Designing a minibinder for small ribosomal subunit protein uS8

Target, uS8 from the Patescibacteria group: MVSDRVGDFIIRLKNAGAIGNTMVSAPHSKHIEEIANKLKELGFVERVEVTKKAPFQIEVTLAYDARGNHKITDVKRISKPGRRLYVSSTEAHAVKNGLGARIISTPKGILTDKEARKVRAGGENLFEIW

Starting binder, 76 residues: DEEREREREMLQEMFQQYFQMKYFVDDIEDQYEYLLIEAGGEDEEIKAIIEELREMKKALQERMLYLDERIQELEQ

This is the structural model for those sequences.
Amino acid sequence: MVSDRVGDFIIRLKNAGAIGNTMVSAPHSKHIEEIANKLKELGFVERVEVTKKAPFQIEVTLAYDARGNHKITDVKRISKPGRRLYVSSTEAHAVKNGLGARIISTPKGILTDKEARKVRAGGENLFEIW
Amino acid sequence: DEEREREREMLQEMFQQYFQMKYFVDDIEDQYEYLLIEAGGEDEEIKAIIEELREMKKALQERMLYLDERIQELEQ
């Protein structure tokens, strides 16, 4: 696994929203599905669906506010293949003064910086989103 | 203290290695879940393999949790 599936996924979301697309399709994996569901929980995406037969895809419906603005303003990839970055719960700093989220892969699941501090879990610092 | 920092770095590397193993097991589990769906959801041998993979993931997660706790104990 030398490709950056997480990086590719979040950039697809940002780029699709910048041109006003309704949805994005990406290859399925459980890791990407967990990330997508966290983003739905946070309101950055509207819906997450997984296809029931080959080719197995994640289909993400993009979220826009009442003015038509994409709910994702930007993303910043932190950990990459070849440069995985551990972050402790105390080091998981806020993003955009708390208006965004730091997405962390922990043994307790995919968590935001706030959630990681609450449960005192560290993990791989995946990306920032706001 | 330098020795404490070195130990913390070693534990972080071990944690990352277990995470890589977990991602690898996730990928294998995905492949078997796709095979199960293509078999109509009824293959007991595939189901048993998926359960073994899930048990391996639980063991990896427990070890990662332990390492995370140790790392945080060494943090200044």

The binder lays two helices against the target. Helix 1 runs from the target's Tyr86 and Arg84, past its Ser105 to Pro107 stretch, to its His28, Lys30 and Phe56. Helix 2 returns past the target's Lys108 and Gly122 toward its Ser88 to Glu91 stretch. All structures and binding outcomes here are computed, not measured. Each candidate adds a mutation to the best design so far, initially the starting binder.

1. Imagine changing the binder's Asp68 to Asn. How would affinity compare? Prediction: roughly unchanged, so Asp68 stays. In helix 2, Asp hydrogen-bonds to the target's Tyr86 and the backbone of its Gly122. Neutral Asn keeps the Gly122 bond and trades Tyr86 for the backbone of target Arg120, suggesting that the charge is dispensable.

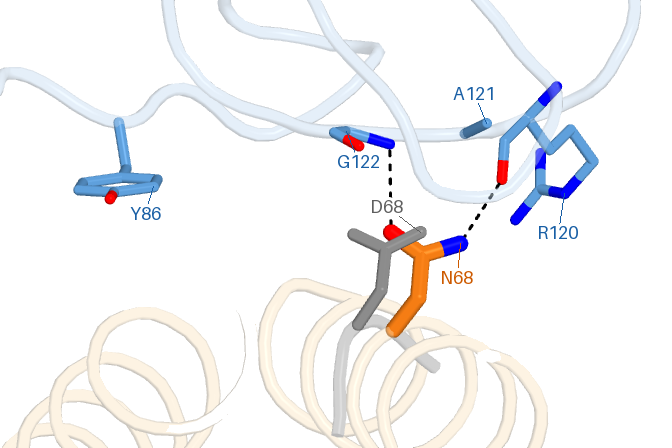
Binder Asp68 (gray) to Asn (orange), with target Tyr86, Arg120, Ala121 and Gly122 in blue. These views use one predicted model apiece and draw its polar contacts as dashes; a bond that most other predictions lack is treated as absent in the text.

2. Does the Tyr34 to Val candidate outperform the best design so far? Prediction: no, it underperforms badly and is dropped. Tyr34, in helix 1, hydrogen-bonds to the side chain and backbone of target His28 and rests against target Phe56. The Val candidate cannot be placed reliably, plausibly because a short side chain without a hydroxyl cannot bridge these loop residues.

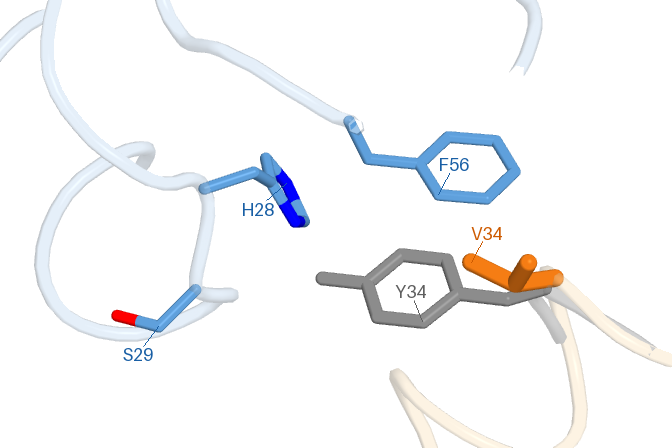
Tyr34 to Val, laid onto the earlier design's pose, with target His28, Ser29 and Phe56.

3. Is the Asp27 to Tyr version a better binder? Prediction: no, the two are on par, and Asp27 stays. This helix 1 residue forms a salt bridge with target Arg5, whereas Tyr finds no lasting partner. The bridge appears to contribute little.

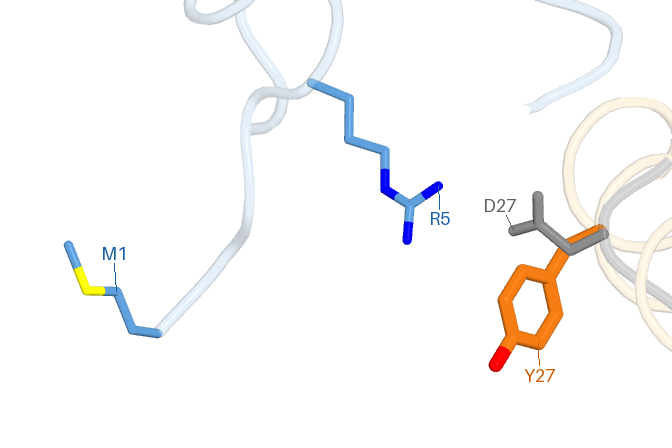
Asp27 to Tyr, with target Met1 and Arg5.

4. Is Glu55 to Arg an upgrade? Prediction: more of a sidegrade, so it is not kept. Neither side chain at this helix 2 position steadily contacts the target, which probably explains why reversing the charge matters so little.

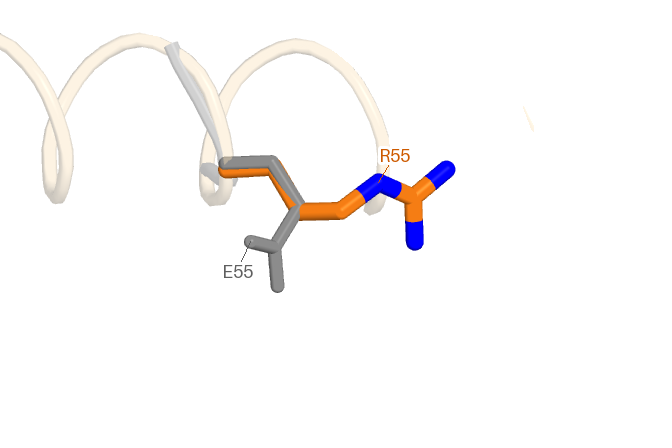
Glu55 to Arg, with no target residue near enough to draw.

5. Suppose the only mutation is Ile71 to Val. What happens to affinity? Prediction: it is comparable, and Ile71 stays. Ile reaches from helix 2 to target Tyr86, and the shorter Val loses that contact. Binder Gln16 now meets the same ring, one of several rearrangements that may compensate.

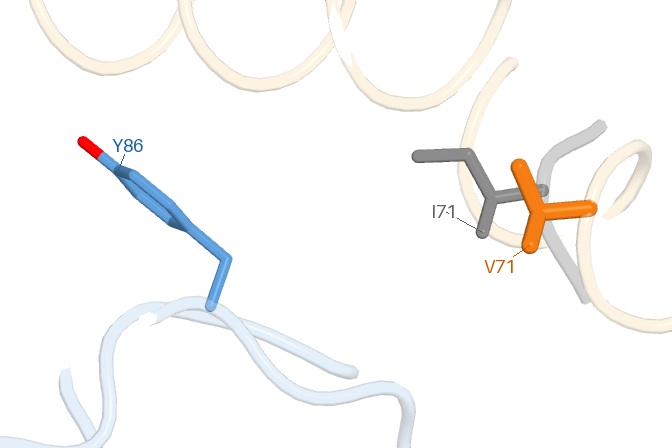
Ile71 to Val, with target Tyr86.

6. Does Asp30 to Glu beat the best design so far? Prediction: no, it falls far behind and is dropped. Binder Asp30, in helix 1, hydrogen-bonds to the backbone of target Lys30. Glu keeps that bond and adds packing against target Ser29 and Lys30, while binder Asp27 loses its seemingly dispensable salt bridge. These contacts do not explain the loss, though the longer side chain may fit awkwardly.

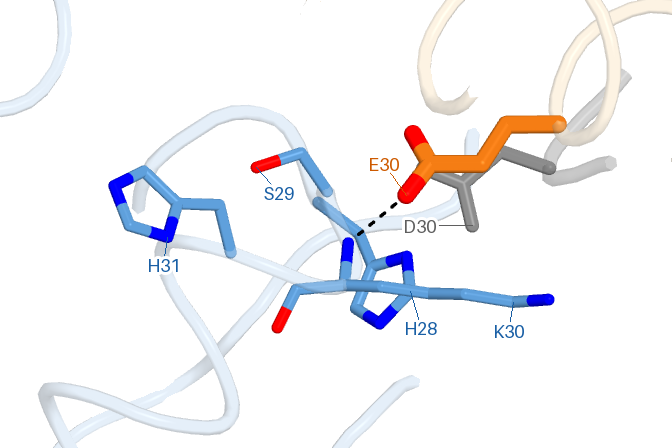
Asp30 to Glu, with target His28, Ser29, Lys30 and His31.

7. Does Ile37 to Tyr make a better binder? Prediction: no, a much poorer one, so Ile37 stays. Ile, in helix 1, sits against target Phe56. Tyr touches both that ring and target Ala54, but binder Tyr34 loses its hydrogen bond to the side chain of target His28. The added bulk may disturb this neighbor one helical turn away.

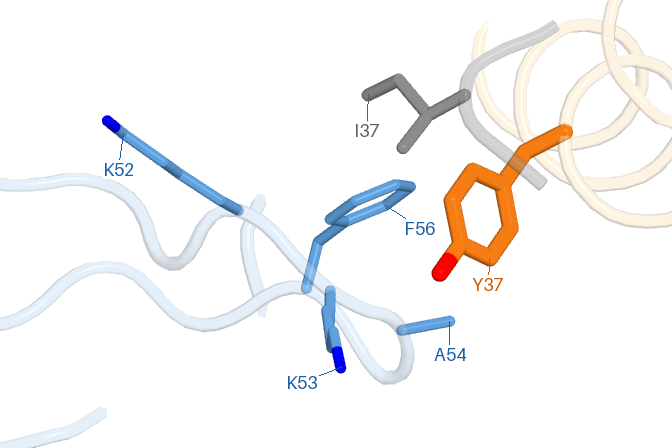
Ile37 to Tyr, with target Lys52, Lys53, Ala54 and Phe56.

8. Would Asp30 to Gln be an upgrade? Prediction: no, a downgrade, and it is dropped. Gln preserves the bond to the backbone of target Lys30 and adds contact with target His28. Glu retains the charge and also fares poorly, so extra length is the likelier shared problem.

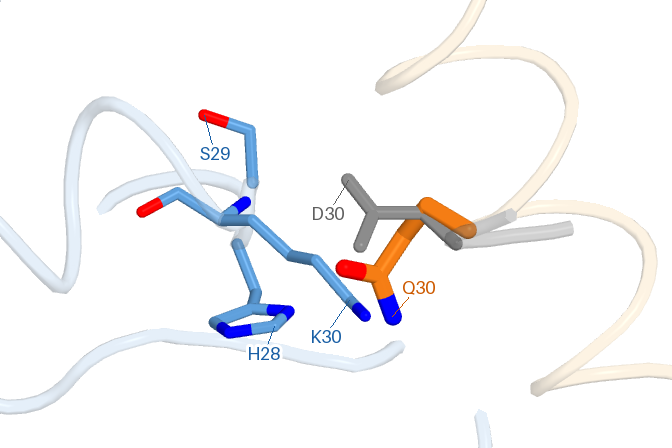
Asp30 to Gln, with target His28, Ser29 and Lys30.

9. Picture the binder with Tyr23 to Asn. How does its affinity compare? Prediction: lower, so Tyr23 stays. From helix 1, Tyr lies against target His31 and hydrogen-bonds to target Ser105 and Glu124. Asn holds none of these contacts, presumably because it is too short to carry a polar group across the gap.

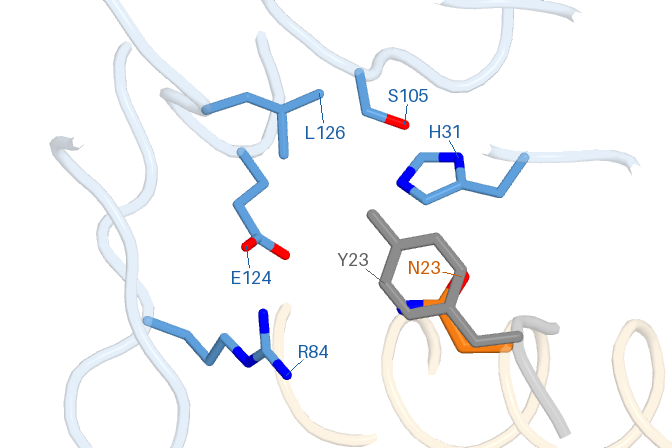
Tyr23 to Asn, with target His31, Arg84, Ser105, Glu124 and Leu126.

10. Does the Asp27 to Phe candidate outperform the best design so far? Prediction: no, they perform alike, and Asp27 stays. Like Tyr, Phe gives up the salt bridge to target Arg5 and gains no stable contact. A ring seems tolerated here without being useful.

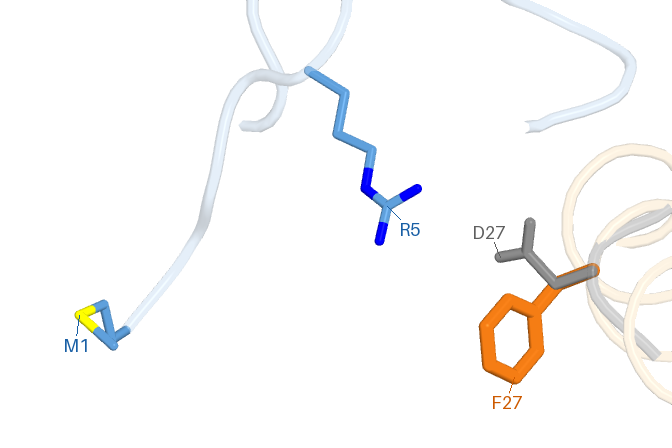
Asp27 to Phe, with target Met1 and Arg5.

11. Is the binder better with Gln16 to Ala? Prediction: no, it is on par, so Gln16 stays. Gln, in helix 1, leans on target Arg84 and hydrogen-bonds to its backbone, while Ala does neither. Either these contacts are worth little, or a new bond from binder Gln72 to the backbone of target Ser89 offsets them.

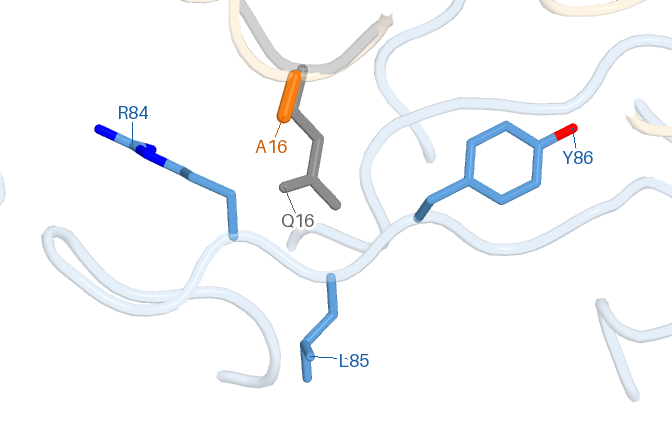
Gln16 to Ala, with target Arg84, Leu85 and Tyr86.

12. Is Ile37 to Trp a step up? Prediction: no, a large step down, and it is dropped. Where Ile fits against target Phe56, Trp leaves no trustworthy bound structure to inspect. Together with the Tyr result, this suggests that the position has little room for large rings.

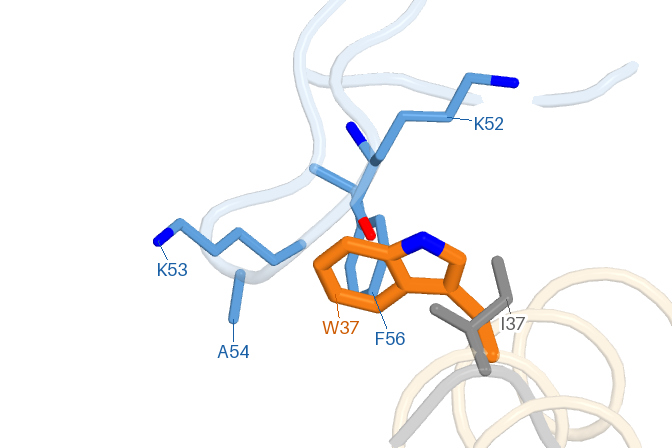
Ile37 to Trp, laid onto the earlier design's pose, with target Lys52, Lys53, Ala54 and Phe56.

13. Consider Asp30 to Trp. Where does affinity land? Prediction: far lower, so Asp30 stays. The candidate's placement is uncertain, leaving the fate of the bond to target Lys30 unknown. Glu, Gln and Trp are all larger than Asp, which points to a need for a short side chain beside the target backbone.

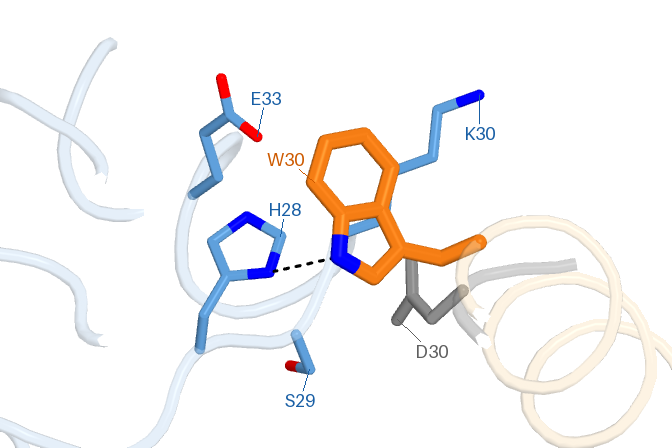
Asp30 to Trp, with target His28, Ser29, Lys30 and Glu33.

14. Does Asp27 to Glu outdo the best design so far? Prediction: no, they perform alike, and Asp27 stays. Glu keeps the negative charge but not the salt bridge to target Arg5. The same lengthening that is costly at binder position 30 is harmless here, perhaps because this side chain has more room.

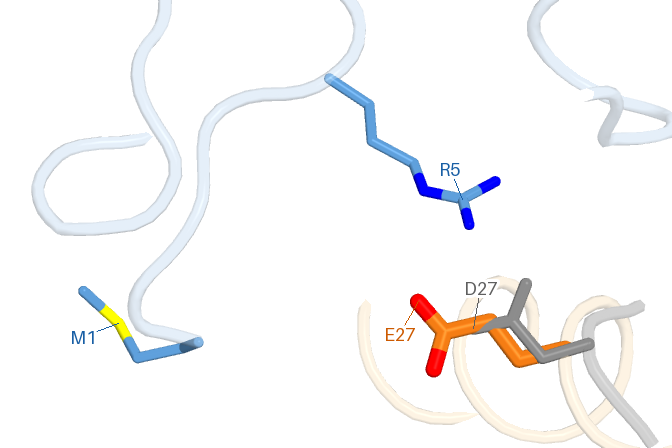
Asp27 to Glu, with target Met1 and Arg5.

15. Is the Gln12 to Pro version the better binder? Prediction: no, it is poorer and is dropped. Gln12 rests on target Tyr86, which Pro only grazes. The binder shifts, and its Phe15 loses contact with target Pro107. Proline lacks the backbone NH that helices use for hydrogen bonding, so it may distort helix 1.

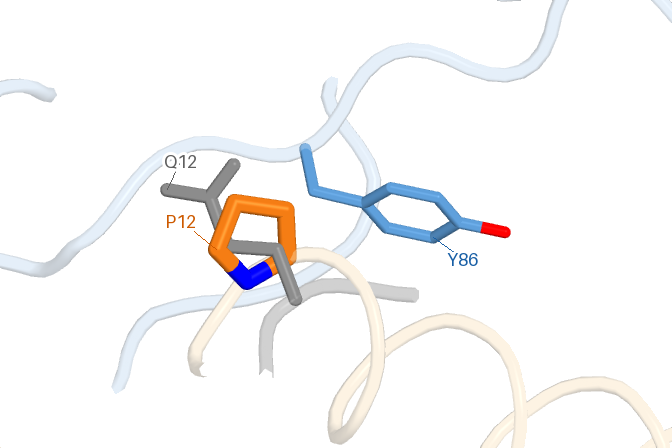
Gln12 to Pro, with target Tyr86.

16. Is Asp26 to Glu an upgrade? Prediction: yes, and this candidate becomes the best design so far. Asp26, in helix 1, only brushes target Lys30. Glu lies against it and hydrogen-bonds to the backbone of target His31. Binder Tyr23 also gains a bond to His31, and binder Lys57 is no longer near the like-charged target Lys30. The added reach seems to outweigh bringing a negative charge close to target Glu34.

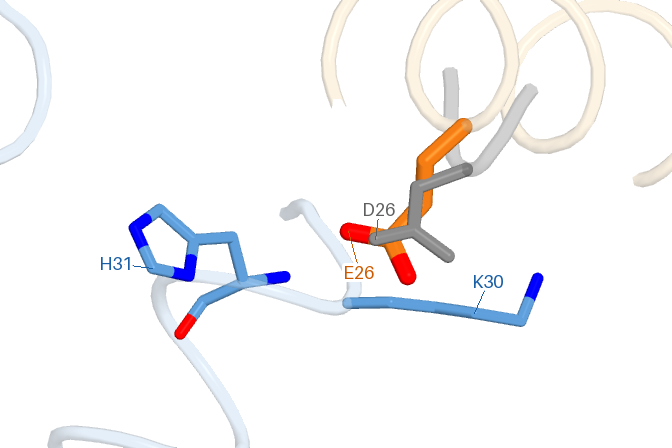
Asp26 to Glu, with target Lys30 and His31.

17. With Glu26 carried forward, imagine adding Glu75 to Pro. How would affinity compare? Prediction: roughly unchanged, so Glu75 stays. Glu hydrogen-bonds to target Ser88 and Thr90 but sits near the like-charged target Glu91. Pro removes both the bonds and the likely repulsion, which may cancel out. At the end of helix 2, it also has little helix to disrupt.

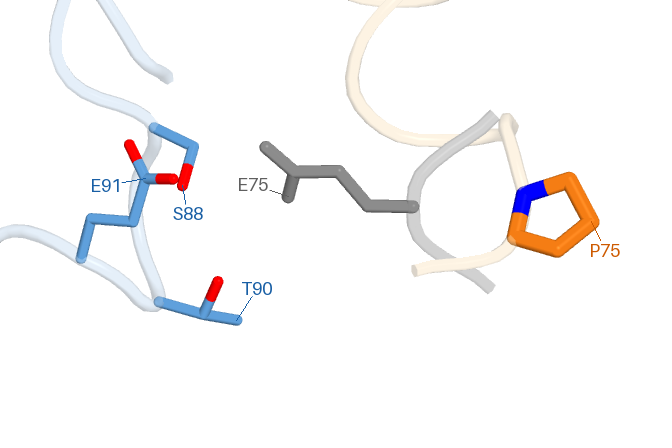
Glu75 to Pro, with target Ser88, Thr90 and Glu91.

18. Does the Met64 to Ala candidate outperform the best design so far? Prediction: yes, and the mutation is kept. In the Glu26 design, Met64 of helix 2 only skims target Pro107, as does Ala. Binder Phe19 now settles against Pro107, while binder Tyr23 loses its bond to target His31. The smaller side chain may let Phe19 fit more closely, though the contacts do not establish this.

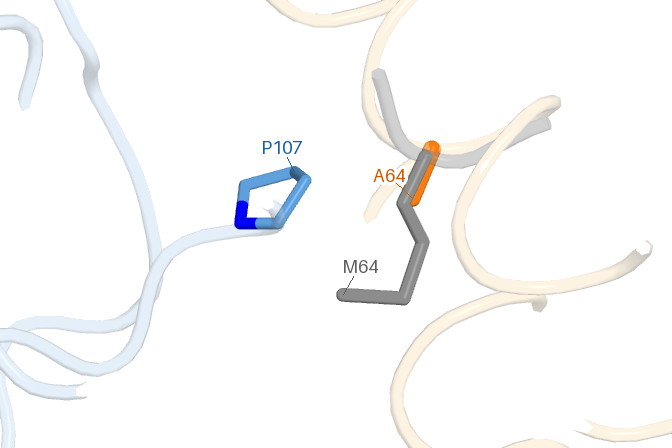
Met64 to Ala, with target Pro107.

The best design overall combines Asp26 to Glu with Met64 to Ala. It is predicted to bind far better than the starting binder, and its interface is modelled with confidence.

Final binder: DEEREREREMLQEMFQQYFQMKYFVEDIEDQYEYLLIEAGGEDEEIKAIIEELREMKKALQERALYLDERIQELEQ

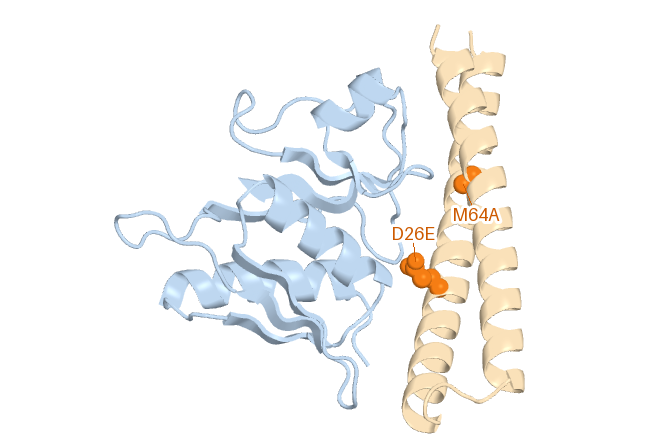
The final complex, with the target pale blue, the binder pale orange and the changed side chains, Glu26 and Ala64, as orange spheres.

The predictions favor an interface carried mainly by helix 1. They favor long, hydrogen-bonding aromatics at binder positions 23 and 34, with Tyr23 reaching target His31 and Ser105, and Tyr34 bridging target His28 and Phe56. Binder Ile37 supplies a moderately sized hydrophobic partner for that same Phe56. Around target Lys30, the modelled binder places acidic side chains whose length matters: Glu at 26 and the shorter Asp at 30. On helix 2, a small Ala is preferred to Met at 64.

The binder's Glu29 and Glu33 also pair with target Lys30, and its Phe15 and Phe19 cover the surface around target Tyr86 and Pro107, but these positions are untested. Binder positions 16, 27, 55, 68, 71 and 75 tolerate the mutations tried, even where a hydrogen bond or salt bridge disappears. The predictions argue against shrinking Tyr23 or Tyr34, enlarging Asp30, putting a large ring at position 37, or placing proline within helix 1 at position 12.